Scientist: The target is a transglutaminase N-terminal domain-containing protein from an unclassified Bradyrhizobium, possibly just one domain: MIYDIRHVTTYEYENPVSFARCTLRLEPRSGGGQELISHHVEIRPRPAERNVRRDFFGALTESVVIEAAHRNLQIDSRSRVS

The starting nanobody, numbered sequentially along its chain: QVQLVESGGGLVQAGDSLRLACAASGITFSSYVIGWFRQAPGKEREYIARIHPGIEIEYYADSVKGRYTISRDNAKNTAYLQMNSLKPEDTANYYCAAGRDPKSPLSEKGYSYWGQGTQVTVSS

Structure prediction before any mutation:
């Protein structure tokens, strides 16, 4: 049995902002009868920098930097699990 | 009753690092936006950094970007401000603040609760 999970977070600000750093820990865990098939995060505005790493426990951390001025920030996380 | 208590301030030399902590009680910390502000003598209180609940979105003022890092530890109900490459211009009283709405302004208006501040003095 395969599940598609989508989580969208949107922020709208009263005034434009021009520098954001997002530290994302959105990857579902694999284990306990659940296997992660795929995971993707789309960020708007488009990040100027995007780096991924696994921590000591194997958890995925994504660091993104947004330099474009924006009043709207969207983080669209999509995962497929079985 | 909500309390925010800053700590970690002090006197340091230019180029040093310092880590401030903001211990929170009386709120569901993990659901709050946490911000850091500073006020130098004779100046208005200035937004520095903000971290959102849930997804850790961090915003920084241009004056501190690349030098300061905001973080949170929800298990300890504590937020932190790591300040690197400190300059005399960073001398100020530093305040943490908590707000319920991550869509609120980055300015002081977006925050309902305030700490009493901790002094940071950077000598040349």

Colleague: Every structure and binding outcome here is computed, with no measurements behind it.

Scientist: Does I34M improve the binder's affinity for the target?

Colleague: No, predicted affinity is steady. Neither isoleucine nor methionine at this CDR1 position makes lasting contact with the target, so we keep the parent sequence.

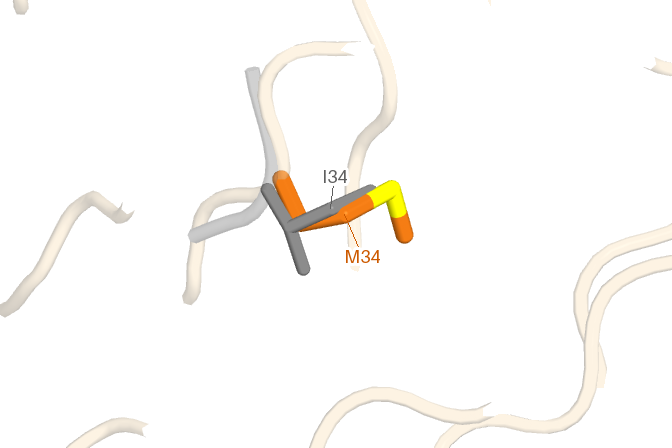
Close-up of I34M, with old side chains gray, new ones orange and target residues blue, though none is near enough to draw here. In every panel, a dashed line is a polar contact in that particular model; a bond that most other predictions lack is treated as absent in the text.

Scientist: Quick check on E58M: gain, loss, or wash?

Colleague: A predicted wash, so it isn't kept. Glu58 in CDR2 meets the target's Arg21 through a backbone hydrogen bond, packing and a salt bridge. Methionine retains all but the salt bridge, suggesting that this charge pair is dispensable.

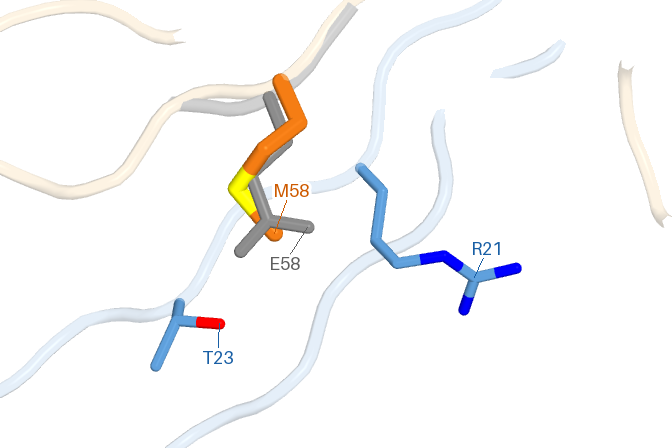
E58M with target residues Arg21 and Thr23.

Scientist: Does the mutant combining I55V, I57A and K103Y bind less well than the parent sequence?

Colleague: Yes, less well in the prediction, and it can't be placed reliably. In the parent's CDR2, Ile55 rests against the target's Thr9, Leu26 and Ile75, and Ile57 against Tyr11, Cys22, Leu73 and Ile75. Lys103 in CDR3 also touches that Tyr11. Shrinking both isoleucines may underfill a hydrophobic patch, but any of the mutations could be responsible.

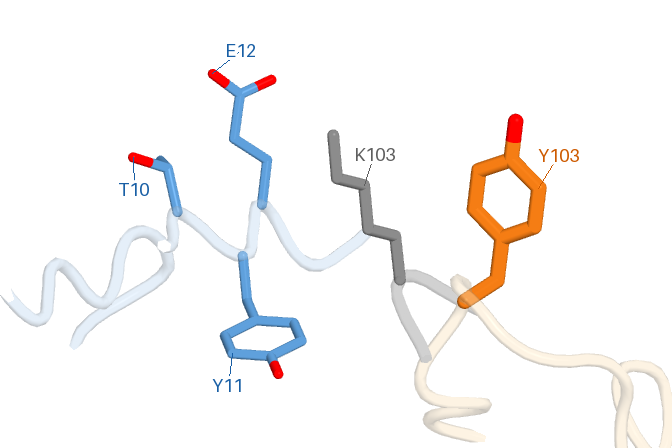
K103Y laid onto the parent's pose, with target residues Thr10, Tyr11 and Glu12.

Scientist: Do I57Q, Y59L and P102T together do anything to binding?

Colleague: Yes, they weaken predicted binding and leave the pose uncertain. Glutamine puts a polar group in Ile57's greasy site. Leucine can't reproduce CDR2 Tyr59's hydrogen bonds to the target's Tyr13 and His70, and threonine replaces a CDR3 proline lying against the target's Tyr11. Their effects can't be separated.

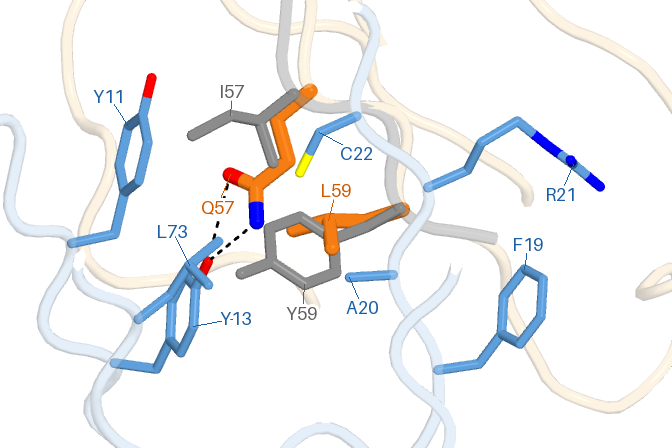
I57Q and Y59L with target residues including Tyr11, Tyr13, Phe19, Cys22 and Leu73.

Scientist: How do I55V, Y59F and P102R alter the way the binder recognises the target?

Colleague: Predicted recognition worsens, with no dependable binding arrangement. Phenylalanine retains the ring that Tyr59 lays against the target's Tyr13, Val17, Phe19 and Ala20, but lacks its hydroxyl. Valine also shortens the binder's Ile55, and arginine brings bulk and charge in place of Pro102, so the cause is unresolved.

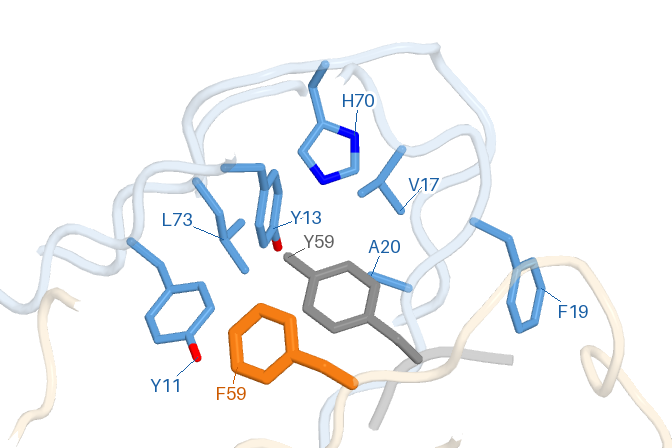
Y59F with target residues including Tyr13, Val17, Phe19, Ala20 and His70.

Scientist: Do Y59S, P102V and K103A give the target a stronger partner?

Colleague: No, a weaker one is predicted, again without a trustworthy pose. The binder loses its ring at 59, and both CDR3 residues touching the target's Tyr11 change. Reduced packing is a plausible reason. None of these combinations is carried forward.

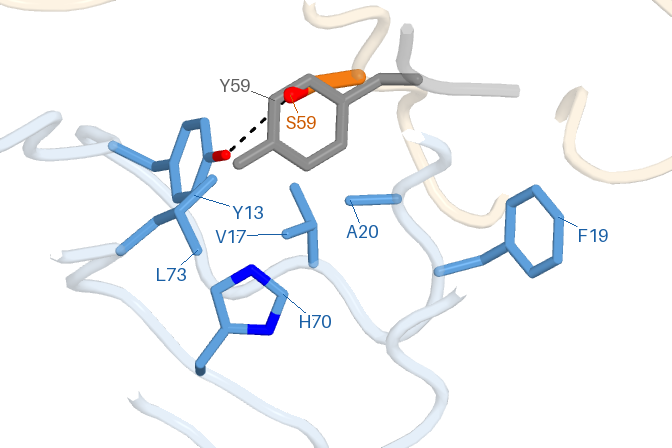
Y59S with target residues including Tyr13, Val17, Phe19 and His70.

Scientist: Can you tell me whether P53S improves affinity?

Colleague: Yes, predicted affinity improves, and this mutant becomes the parent sequence. Pro53 in CDR2 has no stable target contact, and serine only grazes the target's Tyr11. Meanwhile, the binder's Pro102 and Pro105 lose their contacts with Tyr11 and Glu14, respectively. The contacts don't explain the gain, though removing proline's backbone restraint may let CDR2 settle better.

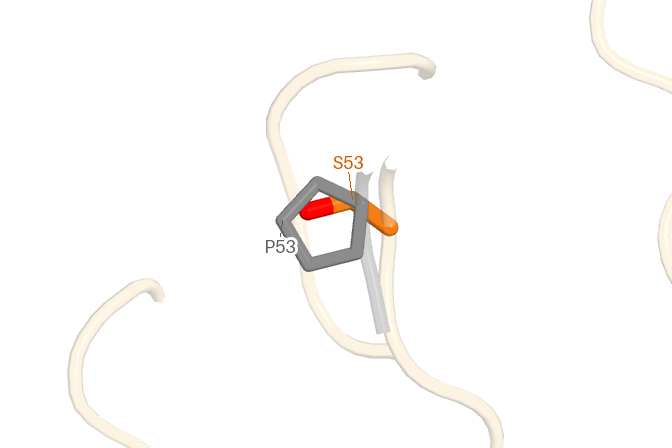
P53S, with no target residue near enough to draw.

Scientist: And Y59N: gain, loss, or wash?

Colleague: A wash in the prediction, so the parent sequence stays. Asparagine gives up tyrosine's hydrogen bonds to the target's Tyr13 and His70, and only brushes Tyr13, Val17, Phe19 and Ala20. The large ring is apparently less necessary than its contacts suggest.

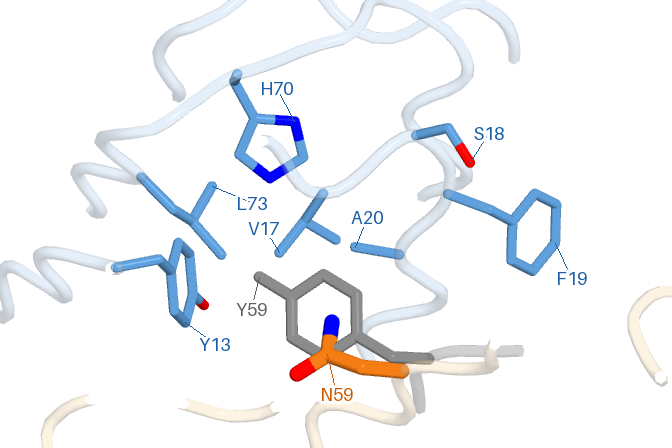
Y59N with target residues including Tyr13, Val17, Phe19, Ala20 and His70.

Scientist: Does the S112D mutant bind less well than the parent sequence?

Colleague: No, it's expected to bind about as well, and isn't adopted. Neither residue at this CDR3 position engages the target consistently. Elsewhere, the binder's His52 loses contact with the target's Tyr13, and Tyr59 loses its hydrogen bond to His70, at no evident cost.

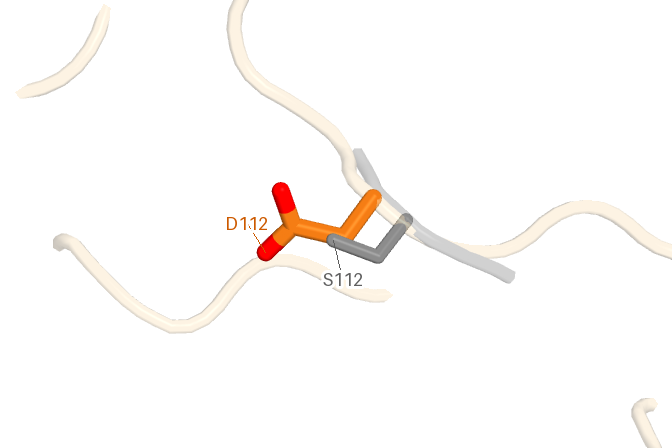
S112D, with no target residue within drawing range.

Scientist: Does I55F do anything to binding?

Colleague: Yes, it weakens computed binding, so isoleucine stays. Ile55 now sits against the target's Thr9, Leu24, Leu26 and Ile75. Phenylalanine reaches all of these plus Tyr11, but a broad, rigid ring may fit less comfortably than a branched chain. Touching more residues needn't mean fitting better.

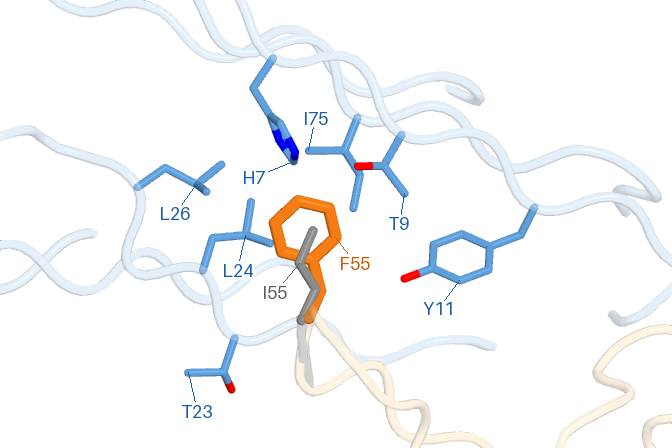
I55F with target residues including Thr9, Tyr11, Leu24, Leu26 and Ile75.

Scientist: How do H52D, L106Y and S112D together alter recognition?

Colleague: Predicted recognition worsens sharply, and the binder's placement becomes unreliable. In the parent, His52 in CDR2 lies against the target's Tyr11 and Tyr13, and Leu106 in CDR3 against Val17. Since S112D is neutral alone, suspicion falls on the new charge beside those tyrosines, the larger ring beside Val17, or both.

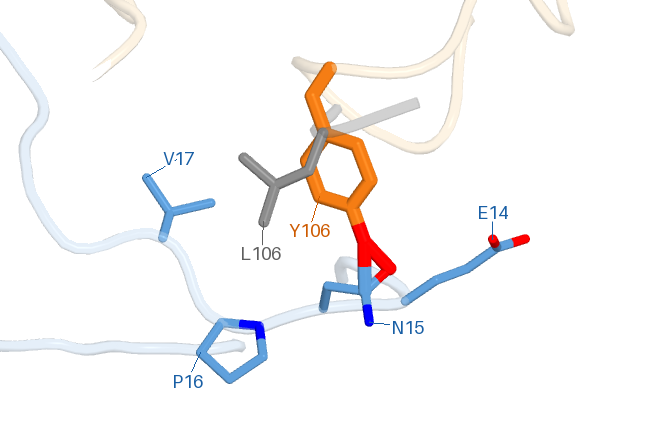
L106Y with target residues Glu14, Asn15, Pro16 and Val17.

Scientist: Does E56F give the target a stronger partner than the parent sequence?

Colleague: No, a far weaker one is predicted, with no convincing pose. Glu56 in CDR2 makes a backbone hydrogen bond with the target's Thr23 and a salt bridge with Arg25. Phenylalanine can't supply the charge, and its bulk may disturb the backbone pairing. This glutamate seems to matter more than the binder's Glu58.

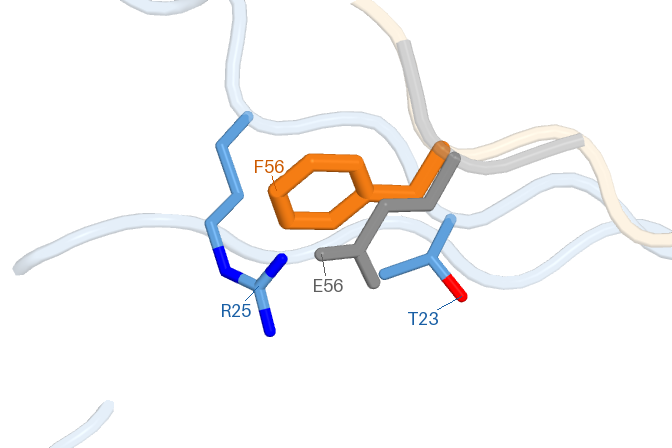
E56F with target residues Thr23 and Arg25.

Scientist: Does K103Y on its own improve affinity?

Colleague: No, predicted affinity drops steeply, and the mutant finds no reliable position. The binder's Lys103 now forms a backbone hydrogen bond with the target's Glu14. Tyrosine could make that bond in principle, so perhaps its ring displaces the loop, or the positive charge is missed near the target's Glu12 and Glu14.

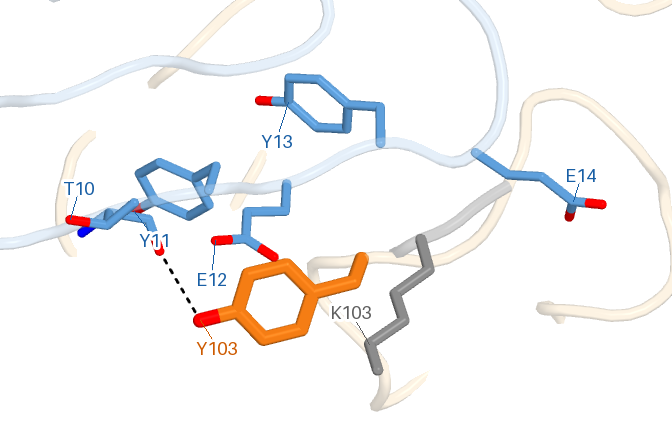
K103Y with target residues Thr10 through Glu14.

Scientist: What about H52F: gain, loss, or wash?

Colleague: A predicted loss, so it's dropped. Histidine touches the target's Tyr11 and Tyr13, while phenylalanine retains only Tyr11. The slightly larger, nonpolar ring may be harder to accommodate.

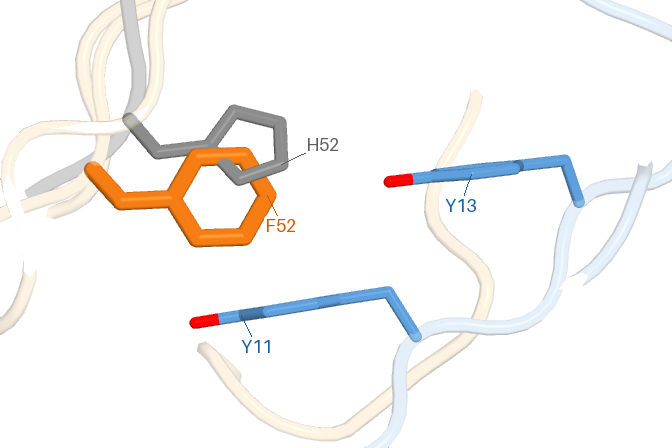
H52F with target residues Tyr11 and Tyr13.

Scientist: Does the mutant with V33N, Y59N and L106I bind less well than the parent sequence?

Colleague: No, it's predicted to bind far better, and becomes the new parent. The binder's Asn59 trades tyrosine's contacts for a hydrogen bond to the backbone of the target's Phe19. Ile106 meets the target's Asn15, whereas leucine met Val17. Position 33 in CDR1 has no persistent contact before or after, and the binder's His52 loses touch with Tyr13. Y59N alone is neutral, so the gain presumably needs one or both of the other mutations, perhaps to seat Asn59 differently.

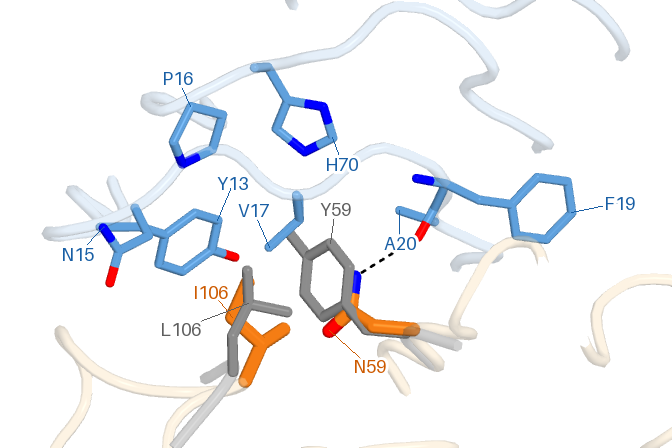
Y59N and L106I with target residues including Tyr13, Asn15, Val17 and Phe19.

Scientist: Does G54A do anything to binding?

Colleague: Not really, it's neutral in the prediction, and glycine stays. Neither residue at this CDR2 position holds a target contact, and the loop seems to tolerate the extra methyl group.

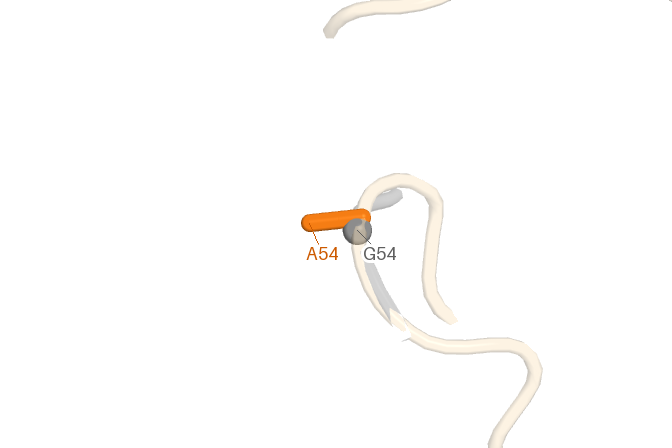
G54A, with no target residue close enough to show.

Scientist: How does H52P alter recognition?

Colleague: Modelled recognition becomes much worse. The binder's His52 leans on the target's Tyr11, and proline loses that contact. Proline also restricts the backbone and removes its amide hydrogen, which could distort CDR2.

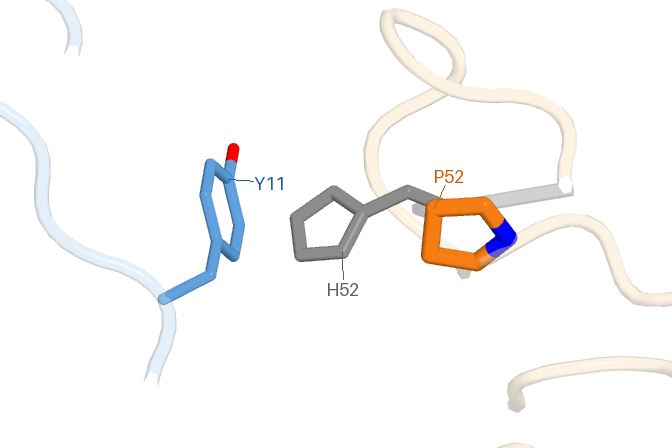
H52P with target residue Tyr11.

Scientist: Does H52G give the target a stronger partner?

Colleague: Yes, a stronger one is predicted, and the mutation is kept. Glycine also gives up Tyr11, so losing that contact alone is unlikely to explain proline's effect. The binder's Ile106 gains contact with the target's Val17, while Glu58 loses its salt bridge to Arg21. Given the phenylalanine and proline results, I infer that position 52 benefits from room and flexibility.

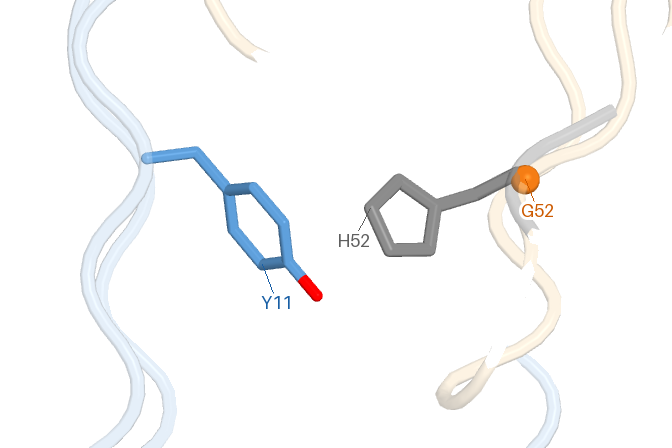
H52G with target residue Tyr11.

Scientist: Which design is best overall?

Colleague: That last mutant, carrying V33N, H52G, P53S, Y59N and L106I. It has a confidently modelled interface and is predicted to bind far better than the starting nanobody: QVQLVESGGGLVQAGDSLRLACAASGITFSSYNIGWFRQAPGKEREYIARIGSGIEIENYADSVKGRYTISRDNAKNTAYLQMNSLKPEDTANYYCAAGRDPKSPISEKGYSYWGQGTQVTVSS

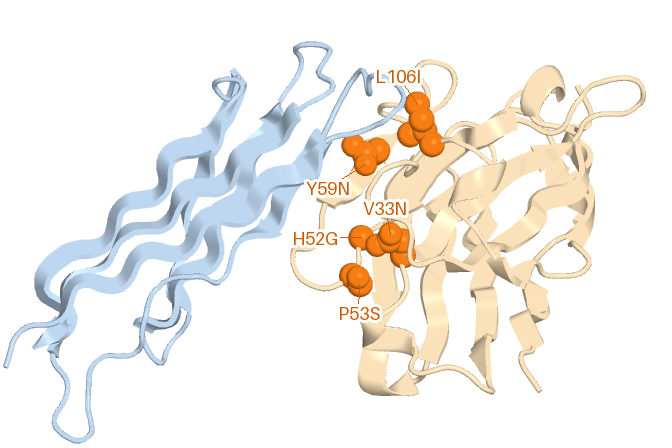
The whole final complex, with the target pale blue, the binder pale orange and side chains that differ from the start as orange spheres.

Scientist: So what does this target want from a binder?

Colleague: The predictions favor a CDR2 that pairs with the target's strand, through backbone hydrogen bonds from the binder's Glu56 to Thr23 and from Glu58 to Arg21. Position 56 appears to want an acid for the target's Arg25, while 58 also accepts methionine. Branched hydrophobic side chains suit the neighbouring patch, with the binder's Ile55 against Thr9 and Ile75, and Ile57 against Tyr11, Cys22 and Leu73.

Along the target's loop, the favored design has Asn59 hydrogen-bonding to Phe19's backbone, framework residues Tyr60 and Lys65 resting against Phe19, and framework Asp62 hydrogen-bonding to Ser18. CDR3 surrounds the target's Glu14 with a backbone bond from Lys103, a hydrogen bond from Ser104 and a salt bridge from Lys109. The binder's Pro105 lies against Tyr13, and Ile106 against Asn15 and Val17. Several of these residues are never varied alone, so their importance is inferred from the modelled structure.

The predictions also favor small, flexible residues at binder positions 52 and 53. They argue against proline at 52, and against phenylalanine at 52, 55 or 56 and tyrosine at 103.